# An antibody Fv against a Streptomycetaceae acyl carrier protein

Target acyl carrier protein: MSTTQIVEKVIELLQVKYGYGTDEVTATTDFEELGFDSLVFVELAVALESDYGVPLSEAEVAETTTVQELAELIEAKTAGHPVTV

Starting Fv, heavy and light variable domains: VH: QVQLVQSGAEVKKPGASVKVSCKASGYNFTSHAMHWVRQAPGQGLEWMGTIGINSIGTNYAQKFQGRVSMTRDTSTSTVYMELSSLRYEDTAVYYCARLTRLSSGSSSGGSSYYLEYWGQGTLVTVSS VL: QSVLTQPASVSGSPGQSITISCTGTSSVMGNPKYLSWYQQHPGKAPKLMIYEASKRLSGVSSRFSGSKSGNTASLTISGLQAEDEADYYCFSRAGINIYVFGGGTKLTVL

Backbone model:
């Protein structure tokens, strides 16, 4: 699955689960500006680990700053590549 | 061009609530979080919390947890901060400030965050 | 007490250089990208001066410079002028979407 496809799925998840509008989240929207806290990062890690079948911790997700970076983390794990944090 | 215009001064009694507004212009309101900072007379700046671009995105300093509520109205480009159960020590100037994020353009560089734009301040006086 | 420690006051004469420190833990001070400095004159809103520990905002005099070494950041004002008399605050990210100001430093120009 491409990074672009992962970005689209993560944005869809944020819209469906948290109610973000189409003009509120893009690939480069900063999670800090979305108002994420540790609970949101836990929930996001759980949902994405389930969806992609890869191990994904809250700490790893919280170290990303945008949907693009999170998608790159997920893509690397599905391909078995090392992830830079 | 970016402007943050706050509501006027208020006088409240202990135990009441106050709701301060901050109207934003000159940027895409739906793309940026808003922060609230207060300053008691003769004291330093105190970060109170932030409201993100939607309703689940609030983060409050522990000191204010349970007494502060931040909301936004996209149709008027306005953020609100409500502080309840007011005490004499809540007398302060309350500022809204917009966080600016700057990406380095490199994934290894990360982002920087700073409070670039500030409202004019709203004096809230708590007295009997 | 703030997790960011600043001296309560500093003073200097016109033309001198002065330095204001801001010290915290490695978790708060470890990333210079989160560190900024603000100037506040009496009765006015704070004004951003330095971001990313050392970068001047456009329009800020080159007499202002910032640096960071370990867990201590420094704001240096050279060629001190009467208009520099103000309160100065450091600011950083203390956790996920949690921020903190230093206690503030009153600069007096003698």
């Amino acid at each position: 699955m491409s990074t672009t496809q992962i970005v689209e799925k993560v944005i869809e998840l944020l819209q469906v689960k948290y109610g973000y509008g189409t003009d509120e989240v893009t690939a480069t929207t900063d999670f800090e500006e979305l108002g994420f806290d540790s609970l949101v990062f836990v929930e996001l890690a759980v949902a994405l680990e389930s969806d992609y079948g890869v191990p994904l911790s809250e700490a790893e997700v919280a170290e990303t700053t945008t949907v693009q970076e999170l998608a790159e983390l997920i893509e690397a794990k599905t391909a078995g590549h090392p992830v830079t944090v | 061009q970016v402007q943050l215009v706050q509501s006027g001064a208020e006088v409240k009694k202990p135990g009441a609530s106050v709701k301060v507004s901050c109207k934003a212009s000159g940027y895409n309101f739906t793309s940026h979080a808003m922060h609230w900072v207060r300053q008691a007379p003769g004291q330093g700046l105190e970060w109170m919390g932030t409201i993100g671009i939607n309703s689940i995105g609030t983060n409050y300093a522990q000191k204010f947890q349970g007494r502060v509520s931040m909301t936004r109205d996209t149709s008027t480009s306005t953020v609100y901060m409500e502080l309840s159960s007011l005490r004499y020590e809540d007398t302060a100037v309350y500022y809204c400030a917009r966080l600016t994020r700057l990406s380095s353009g490199s994934s290894s560089g990360g982002s920087s965050y700073y409070l670039e734009y500030w409202g004019q301040g709203t004096l809230v006086t708590v007295s009997s | 007490q703030s997790v960011l420690t600043q001296p309560a006051s500093v003073s200097g004469s016109p033309g001198q250089s002065i330095t204001i420190s801001c010290t915290g833990t490695s978790s708060v001070m470890g990333n210079p990208k989160y560190l900024s400095w603000y100037q506040q004159h009496p009765g006015k809103a704070p004004k951003l001066m330095i971001y990313e520990a050392s970068k001047r905002l456009s329009g800020v005099s080159s007499r202002f410079s910032g640096s960071k070494s370990g867990n201590t950041a420094s704001l240096t004002i050279s060629g001190l002028q009467a208009e520099d008399e103000a309160d100065y605050y450091c600011f950083s990210r203390a956790g996920i979407n949690i921020y903190v100001f230093g206690g503030g430093t009153k600069l007096t120009v003698l």

The site combined an acidic stretch of the target (D30, E32, E33), the adjoining L34 to F41 segment, and a patch around Y18 and Y20. In the starting design, heavy H32 and A33 hydrogen-bonded to target E33, heavy R101 and Y113 engaged D30, and light R93, N97 and Y99 converged on E32.

All structures and binding effects described here were predicted by computation, not measured. Residues are numbered sequentially along each chain, and antibody residues are marked heavy or light. Each round was compared with the template, the best design up to that point.

## CDR-H2 and the polar residues of CDR-L3

In round 1, heavy N54P made the modelled interface deteriorate. The asparagine had rested against target Y20, whereas the proline variant had no reliable placement on the target. Proline restricts the backbone and lacks an amide hydrogen, which may have disturbed the loop.

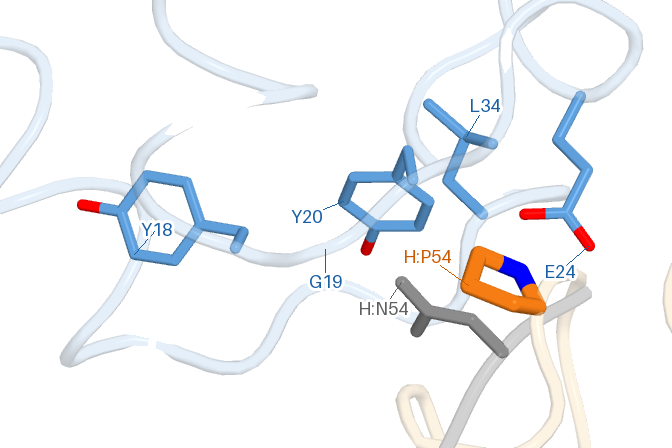
Heavy N54P near target Y20 and E24, with the old side chain gray, the new one orange and target residues blue. Here and below, any dashes link polar atoms that lie close in one sampled model; some don't hold up in repeat predictions, and the text doesn't count them.

Round 2 tested light N97S, which was superior by the score and became the template. Asparagine had hydrogen-bonded to target E32 and the F36 backbone. Serine gave up E32, kept the F36 bond and packed against G35, suggesting that a smaller polar group fitted this stretch of backbone more comfortably.

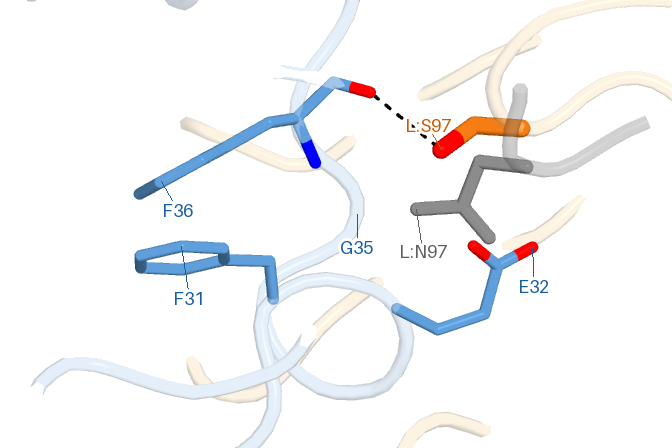
Light N97S beside target E32, G35 and F36.

With light Y99K in round 3, the modelled interface improved again, and the lysine was carried forward. A hydrogen bond to target E32 became a salt bridge, plausibly a better match for so acidic a surface. Nearby contacts also shifted, with light I96 moving from target D37 to E58.

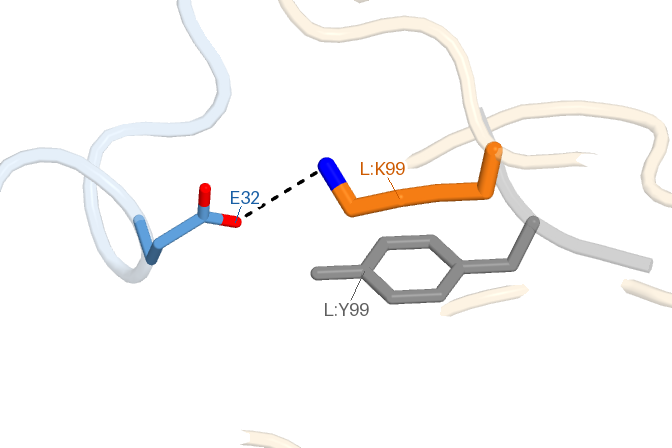
Light Y99K and target E32.

Light R93S, in round 4, was inferior by the score. In this template the arginine formed a salt bridge with target E63 and a hydrogen bond to the A62 backbone. Serine, short and uncharged, made no lasting contact, and light I96 also lost its packing on E58 and A62.

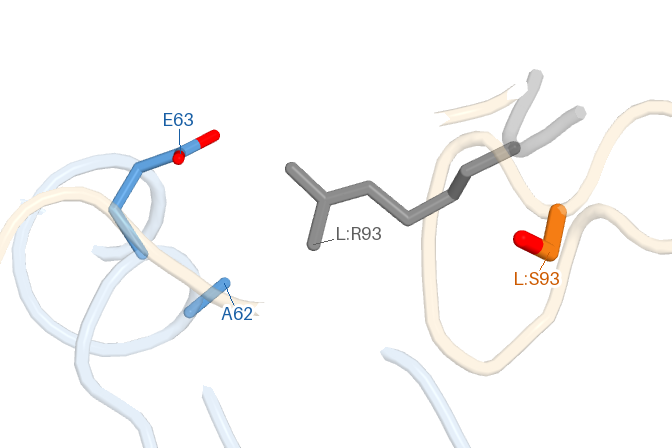
Light R93S near target A62 and E63.

## The flanks of the site and the CDR-H2 loop

Round 5 combined heavy I56P with light R93M, and the modelled interface deteriorated sharply. The pair removed both the isoleucine lying on target Y18 and G19 and the charge facing E63. No dependable binding arrangement emerged, and the two effects could not be separated.

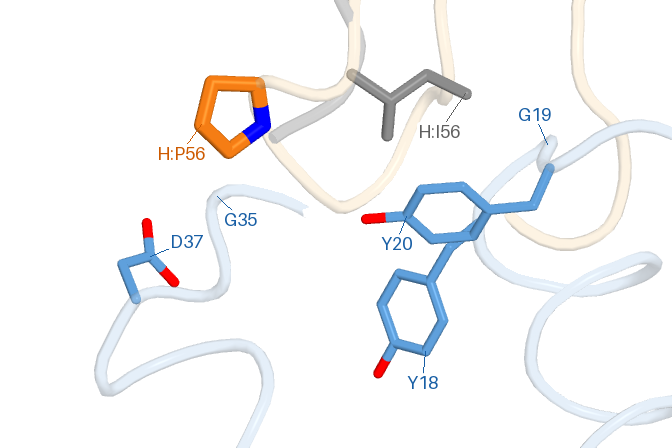
Heavy I56P near target Y18, G19 and Y20.

Heavy I53V/N59F/R101I, in round 6, was far inferior by the score. The original residues had contacted target E33 and L34, F36 and D37, and D30, respectively. The variant could not be placed with confidence, and any of the three replacements might have been responsible.

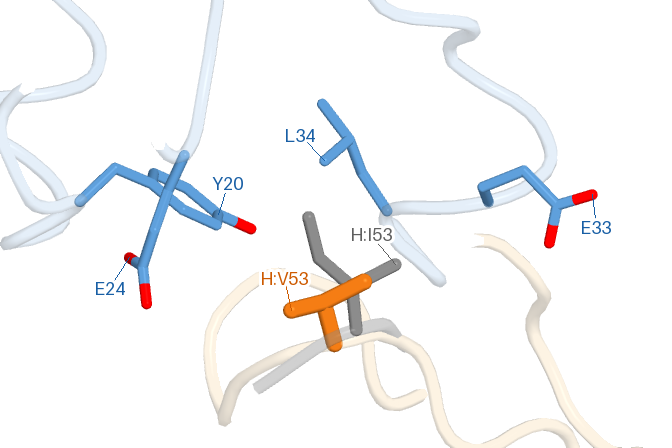
Heavy I53V near target E33 and L34, with the variant laid onto the earlier design's pose.

In round 7, heavy N54L/I56Y gave an inferior modelled interface. Leucine packed on target E24 but lost the asparagine's hydrogen bond to it and its contact with Y20. Tyrosine lay against Y18 and Y20. Farther away, heavy S112 displaced heavy Y113 as a partner of target D30. The added bulk may have shifted the fit, though neither replacement was tested alone.

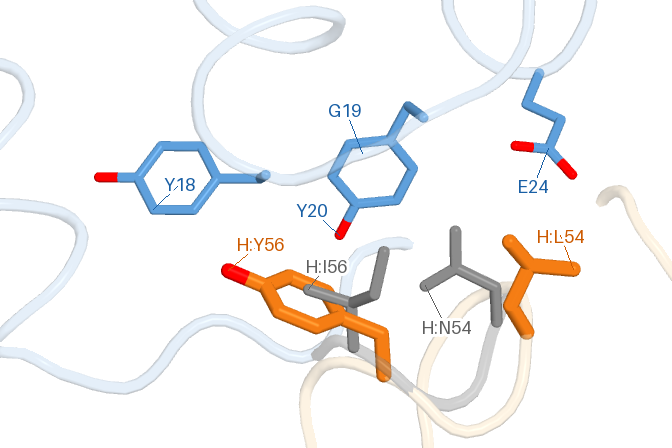
Heavy N54L/I56Y beside target Y18, Y20 and E24.

Light Y34R left the score essentially unchanged in round 8 and was not retained. The tyrosine had only grazed the target, while arginine formed a salt bridge with E63. Heavy N54 and I56, however, lost contacts with target Y20 and G19, which may have offset the new ion pair.

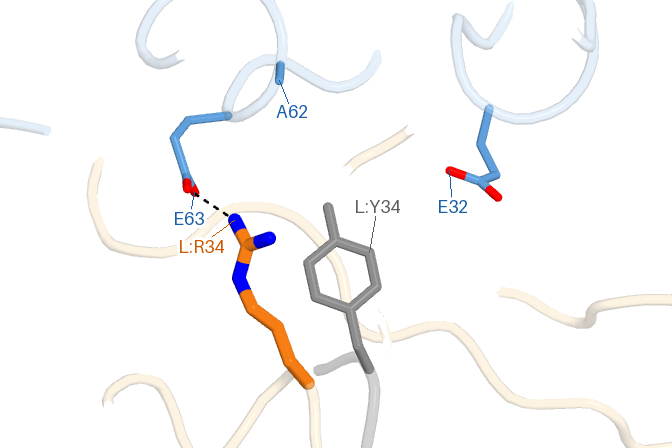
Light Y34R near target E32, A62 and E63.

Round 9 introduced heavy G52T, and the modelled interface deteriorated greatly. Glycine had sat at the edge of contact with target E33, L34 and G35, and with threonine no credible complex was predicted. There may have been no room for a side chain, or the loop may have needed glycine's backbone freedom.

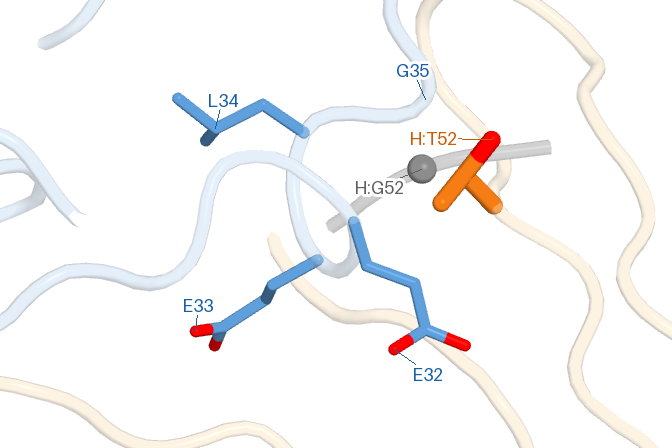
Heavy G52T next to target E33, L34 and G35.

## Around target D30 to F41

In round 10, heavy Y114S with light I96M scored about level with the template, which stayed in place. Heavy position 114 had no persistent target contact in either form. Light I96 had touched target S38, F41, E58, A59 and A62, whereas methionine lay against F31, E32, D37 and F41. Light S97 gained a hydrogen bond to S38, but the rearrangement brought no net benefit.

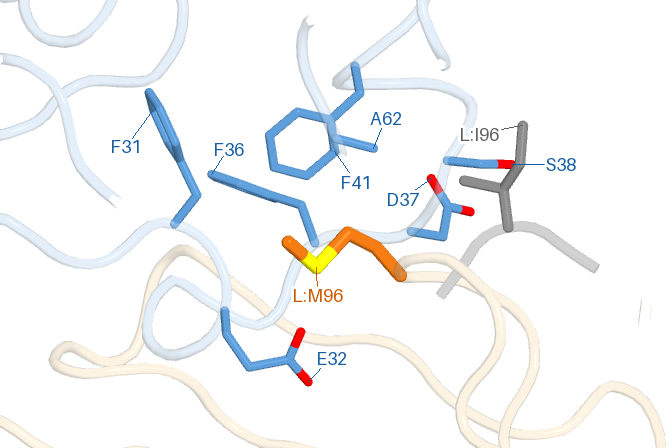
Light I96M near target F31 and F41, with the old binder laid onto the new pose.

Heavy R101L, the replacement in round 11, was far inferior by the score. Leucine packed against target D30, E32 and E33 but could not reproduce the arginine's salt bridge to D30, and heavy Y113 lost its hold on that aspartate too. A hydrocarbon side chain among three carboxylates probably shielded them from water without offering a polar partner.

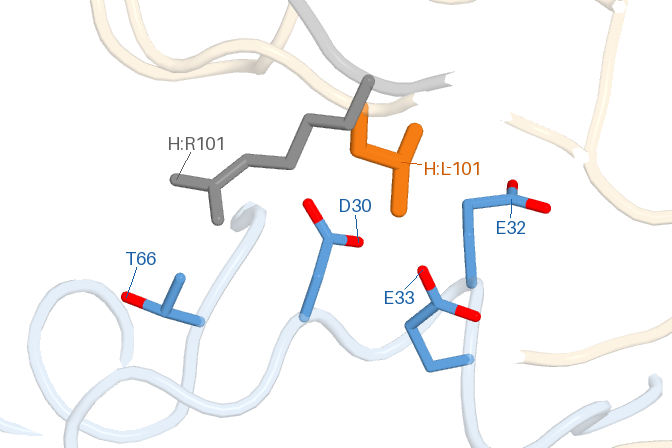
Heavy R101L among target D30, E32 and E33.

The modelled interface deteriorated severely in round 12, with heavy G52S/Y113S and light R93K. These replacements added a side chain at the glycine, removed the ring that contacted target D30 and E32, and shortened the cation facing E63. The variant had no trustworthy pose. Round 9 made heavy position 52 a suspect, without clearing the others.

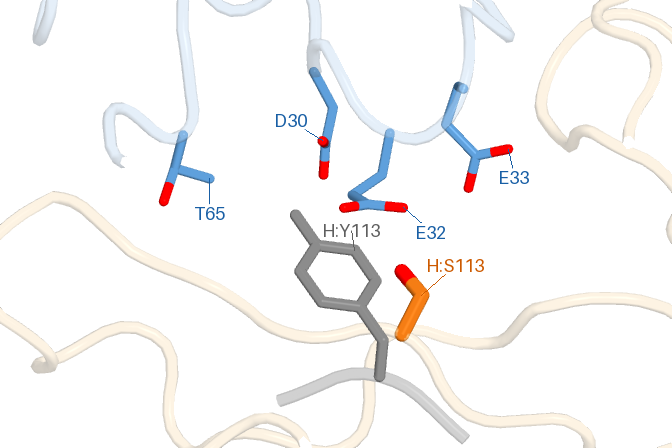
Heavy Y113S near target D30 and E32, with the variant laid onto the earlier design's pose.

Round 13, heavy G52I/G57T/N59S, was likewise far inferior by the score. Both glycines had skirted target L34 and G35, and the asparagine had packed on F36 and D37. Branched side chains may have crowded this close approach, but with no reliable complex the cause remained uncertain.

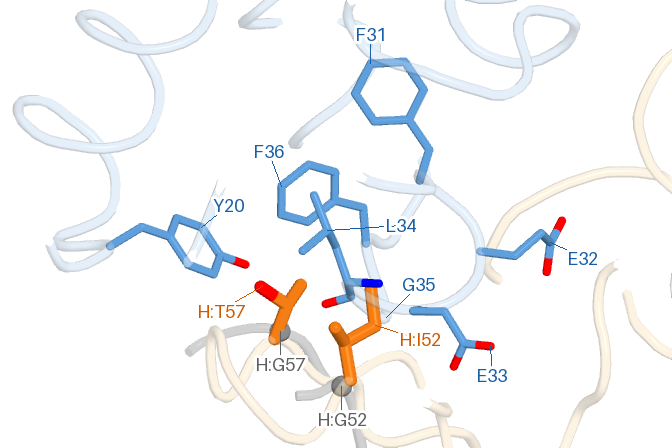
Heavy G52I/G57T near target L34 and G35, with the variant laid onto the earlier design's pose.

Heavy I53T made little difference to the score in round 14 and was set aside. Threonine preserved the backbone hydrogen bond to target E33, and exchanged packing on L34 for contacts with E24, including a backbone hydrogen bond. Heavy R101 traded its D30 salt bridge for a bond to the target T28 backbone, while heavy S112 took up D30. That salt bridge thus seemed replaceable when other polar contacts compensated.

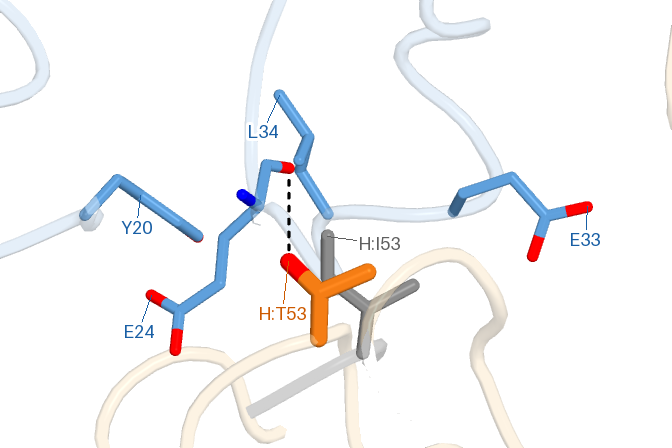
Heavy I53T beside target E24, E33 and L34.

In round 15, heavy G52E caused a large deterioration of the modelled interface. Where glycine had lightly met target E33 to G35, glutamate yielded no convincing complex. Charge repulsion may have contributed, but neutral threonine had fared similarly, so limited space or backbone strain was the more general explanation.

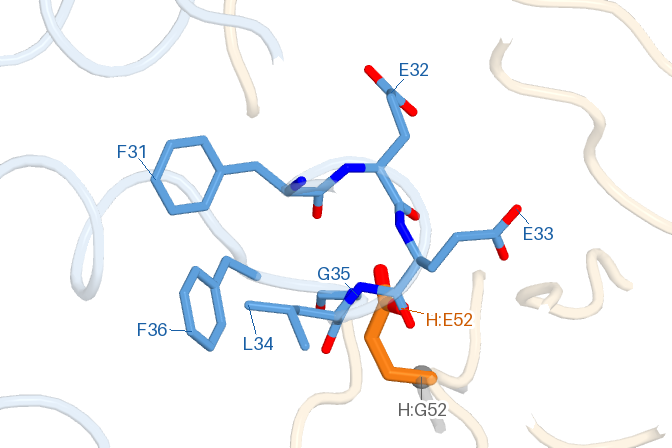
Heavy G52E near target E33, L34 and G35.

## CDR-L3 at the F31 and F41 surface

Round 16 joined heavy Y114S to light A94P/I96M. The modelled interface improved, and all three entered the template. Methionine packed on target F31, E32, F36, D37, V40 and F41, and light S97 bonded to the S38 backbone. Neither the new serine nor the proline held a target contact. Yet the proline was the only difference from round 10, so it appeared to tip the balance, perhaps by stiffening CDR-L3 in a useful shape.

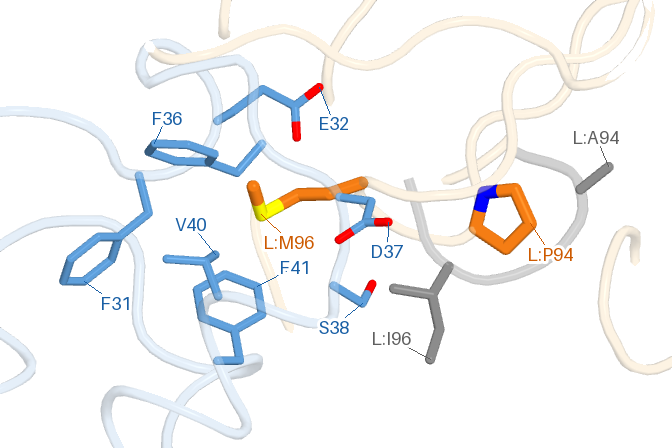
Light A94P/I96M near target F31, F36 and F41, with the old binder laid onto the new pose.

Heavy E116K with light M96Y, in round 17, was superior by the score, and both were kept. Tyrosine retained packing on target F31, E32 and F41, gave up F36, D37 and V40, and added A62 and a hydrogen bond to the T64 backbone. Heavy position 116 made no sustained contact before or after, although its charge reversal could have favored an acidic target from a distance. The gain could not be assigned to either alone.

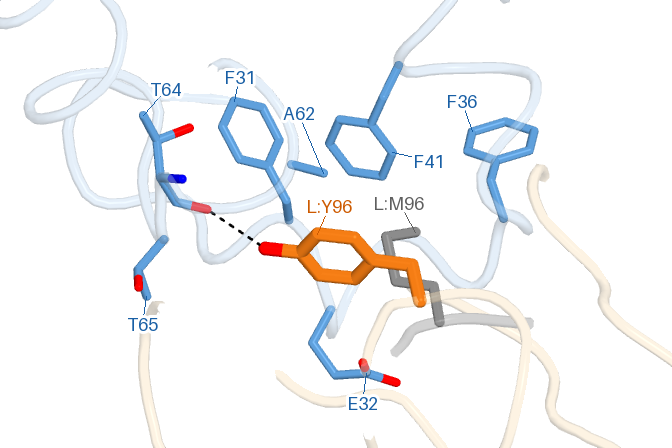
Light M96Y among target F31, F41, A62 and T64.

In round 18, heavy T58W/L99W with light Y96W made the modelled interface deteriorate markedly. Heavy W58 kept the backbone bond to target G35, and heavy W99 added a hydrogen bond to E32. Light W96 packed on the same residues as tyrosine but lost the T64 bond. The heavy R101 salt bridge to D30 and the light S97 bond to S38 also disappeared. Together, the large rings may have strained the fit.

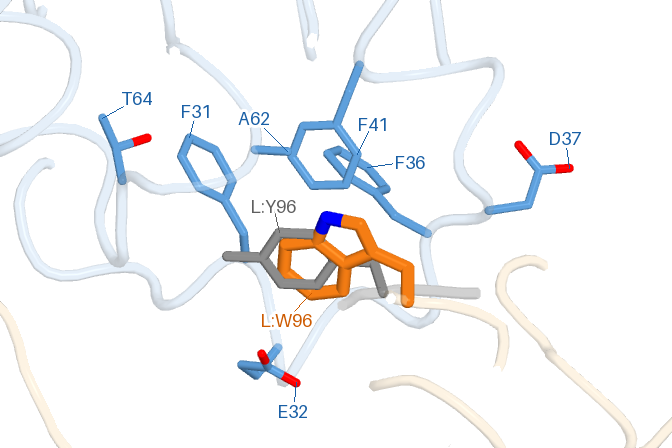
Light Y96W near target F31, F41 and T64.

## What the target favors

The best design came from round 17. It carried heavy Y114S/E116K and light A94P/I96Y/N97S/Y99K, had a confidently predicted interface, and was far superior to the start by the score.

Final sequences: VH: QVQLVQSGAEVKKPGASVKVSCKASGYNFTSHAMHWVRQAPGQGLEWMGTIGINSIGTNYAQKFQGRVSMTRDTSTSTVYMELSSLRYEDTAVYYCARLTRLSSGSSSGGSSYSLKYWGQGTLVTVSS VL: QSVLTQPASVSGSPGQSITISCTGTSSVMGNPKYLSWYQQHPGKAPKLMIYEASKRLSGVSSRFSGSKSGNTASLTISGLQAEDEADYYCFSRPGYSIKVFGGGTKLTVL

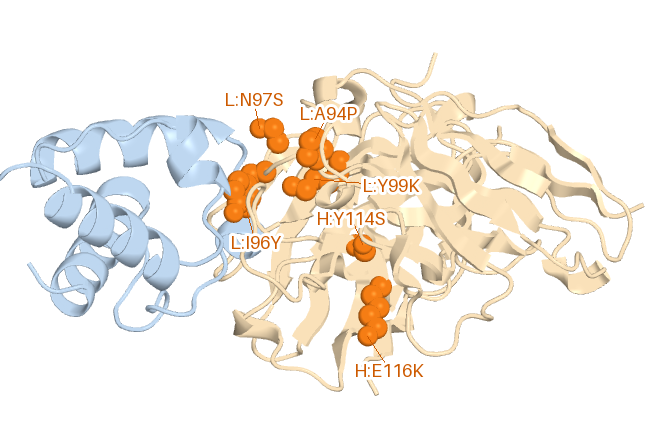
The final complex, with the target pale blue, the Fv pale orange and side chains that differ from the start as orange spheres.

The predictions favored cationic and hydrogen-bonding partners for the acidic center: heavy R101 and Y113 at target D30, and light R93 and K99 at E32. Target E33 was held by heavy H32 and the backbones of heavy A33 and I53, where threonine also served. In CDR-L3, the preferred combination was a small polar residue at light 97, proline at light 94, and tyrosine at light 96, covering target F31 and F41 while bonding to T64. CDR-H2 fared best with glycine at heavy 52, asparagine at heavy 54 and isoleucine at heavy 56, the last against target Y18 and Y20.

The predictions argued against any tested side chain at heavy 52, proline at heavy 54, a hydrophobic residue at heavy 101, loss of the charge at light 93, and several bulky replacements at once.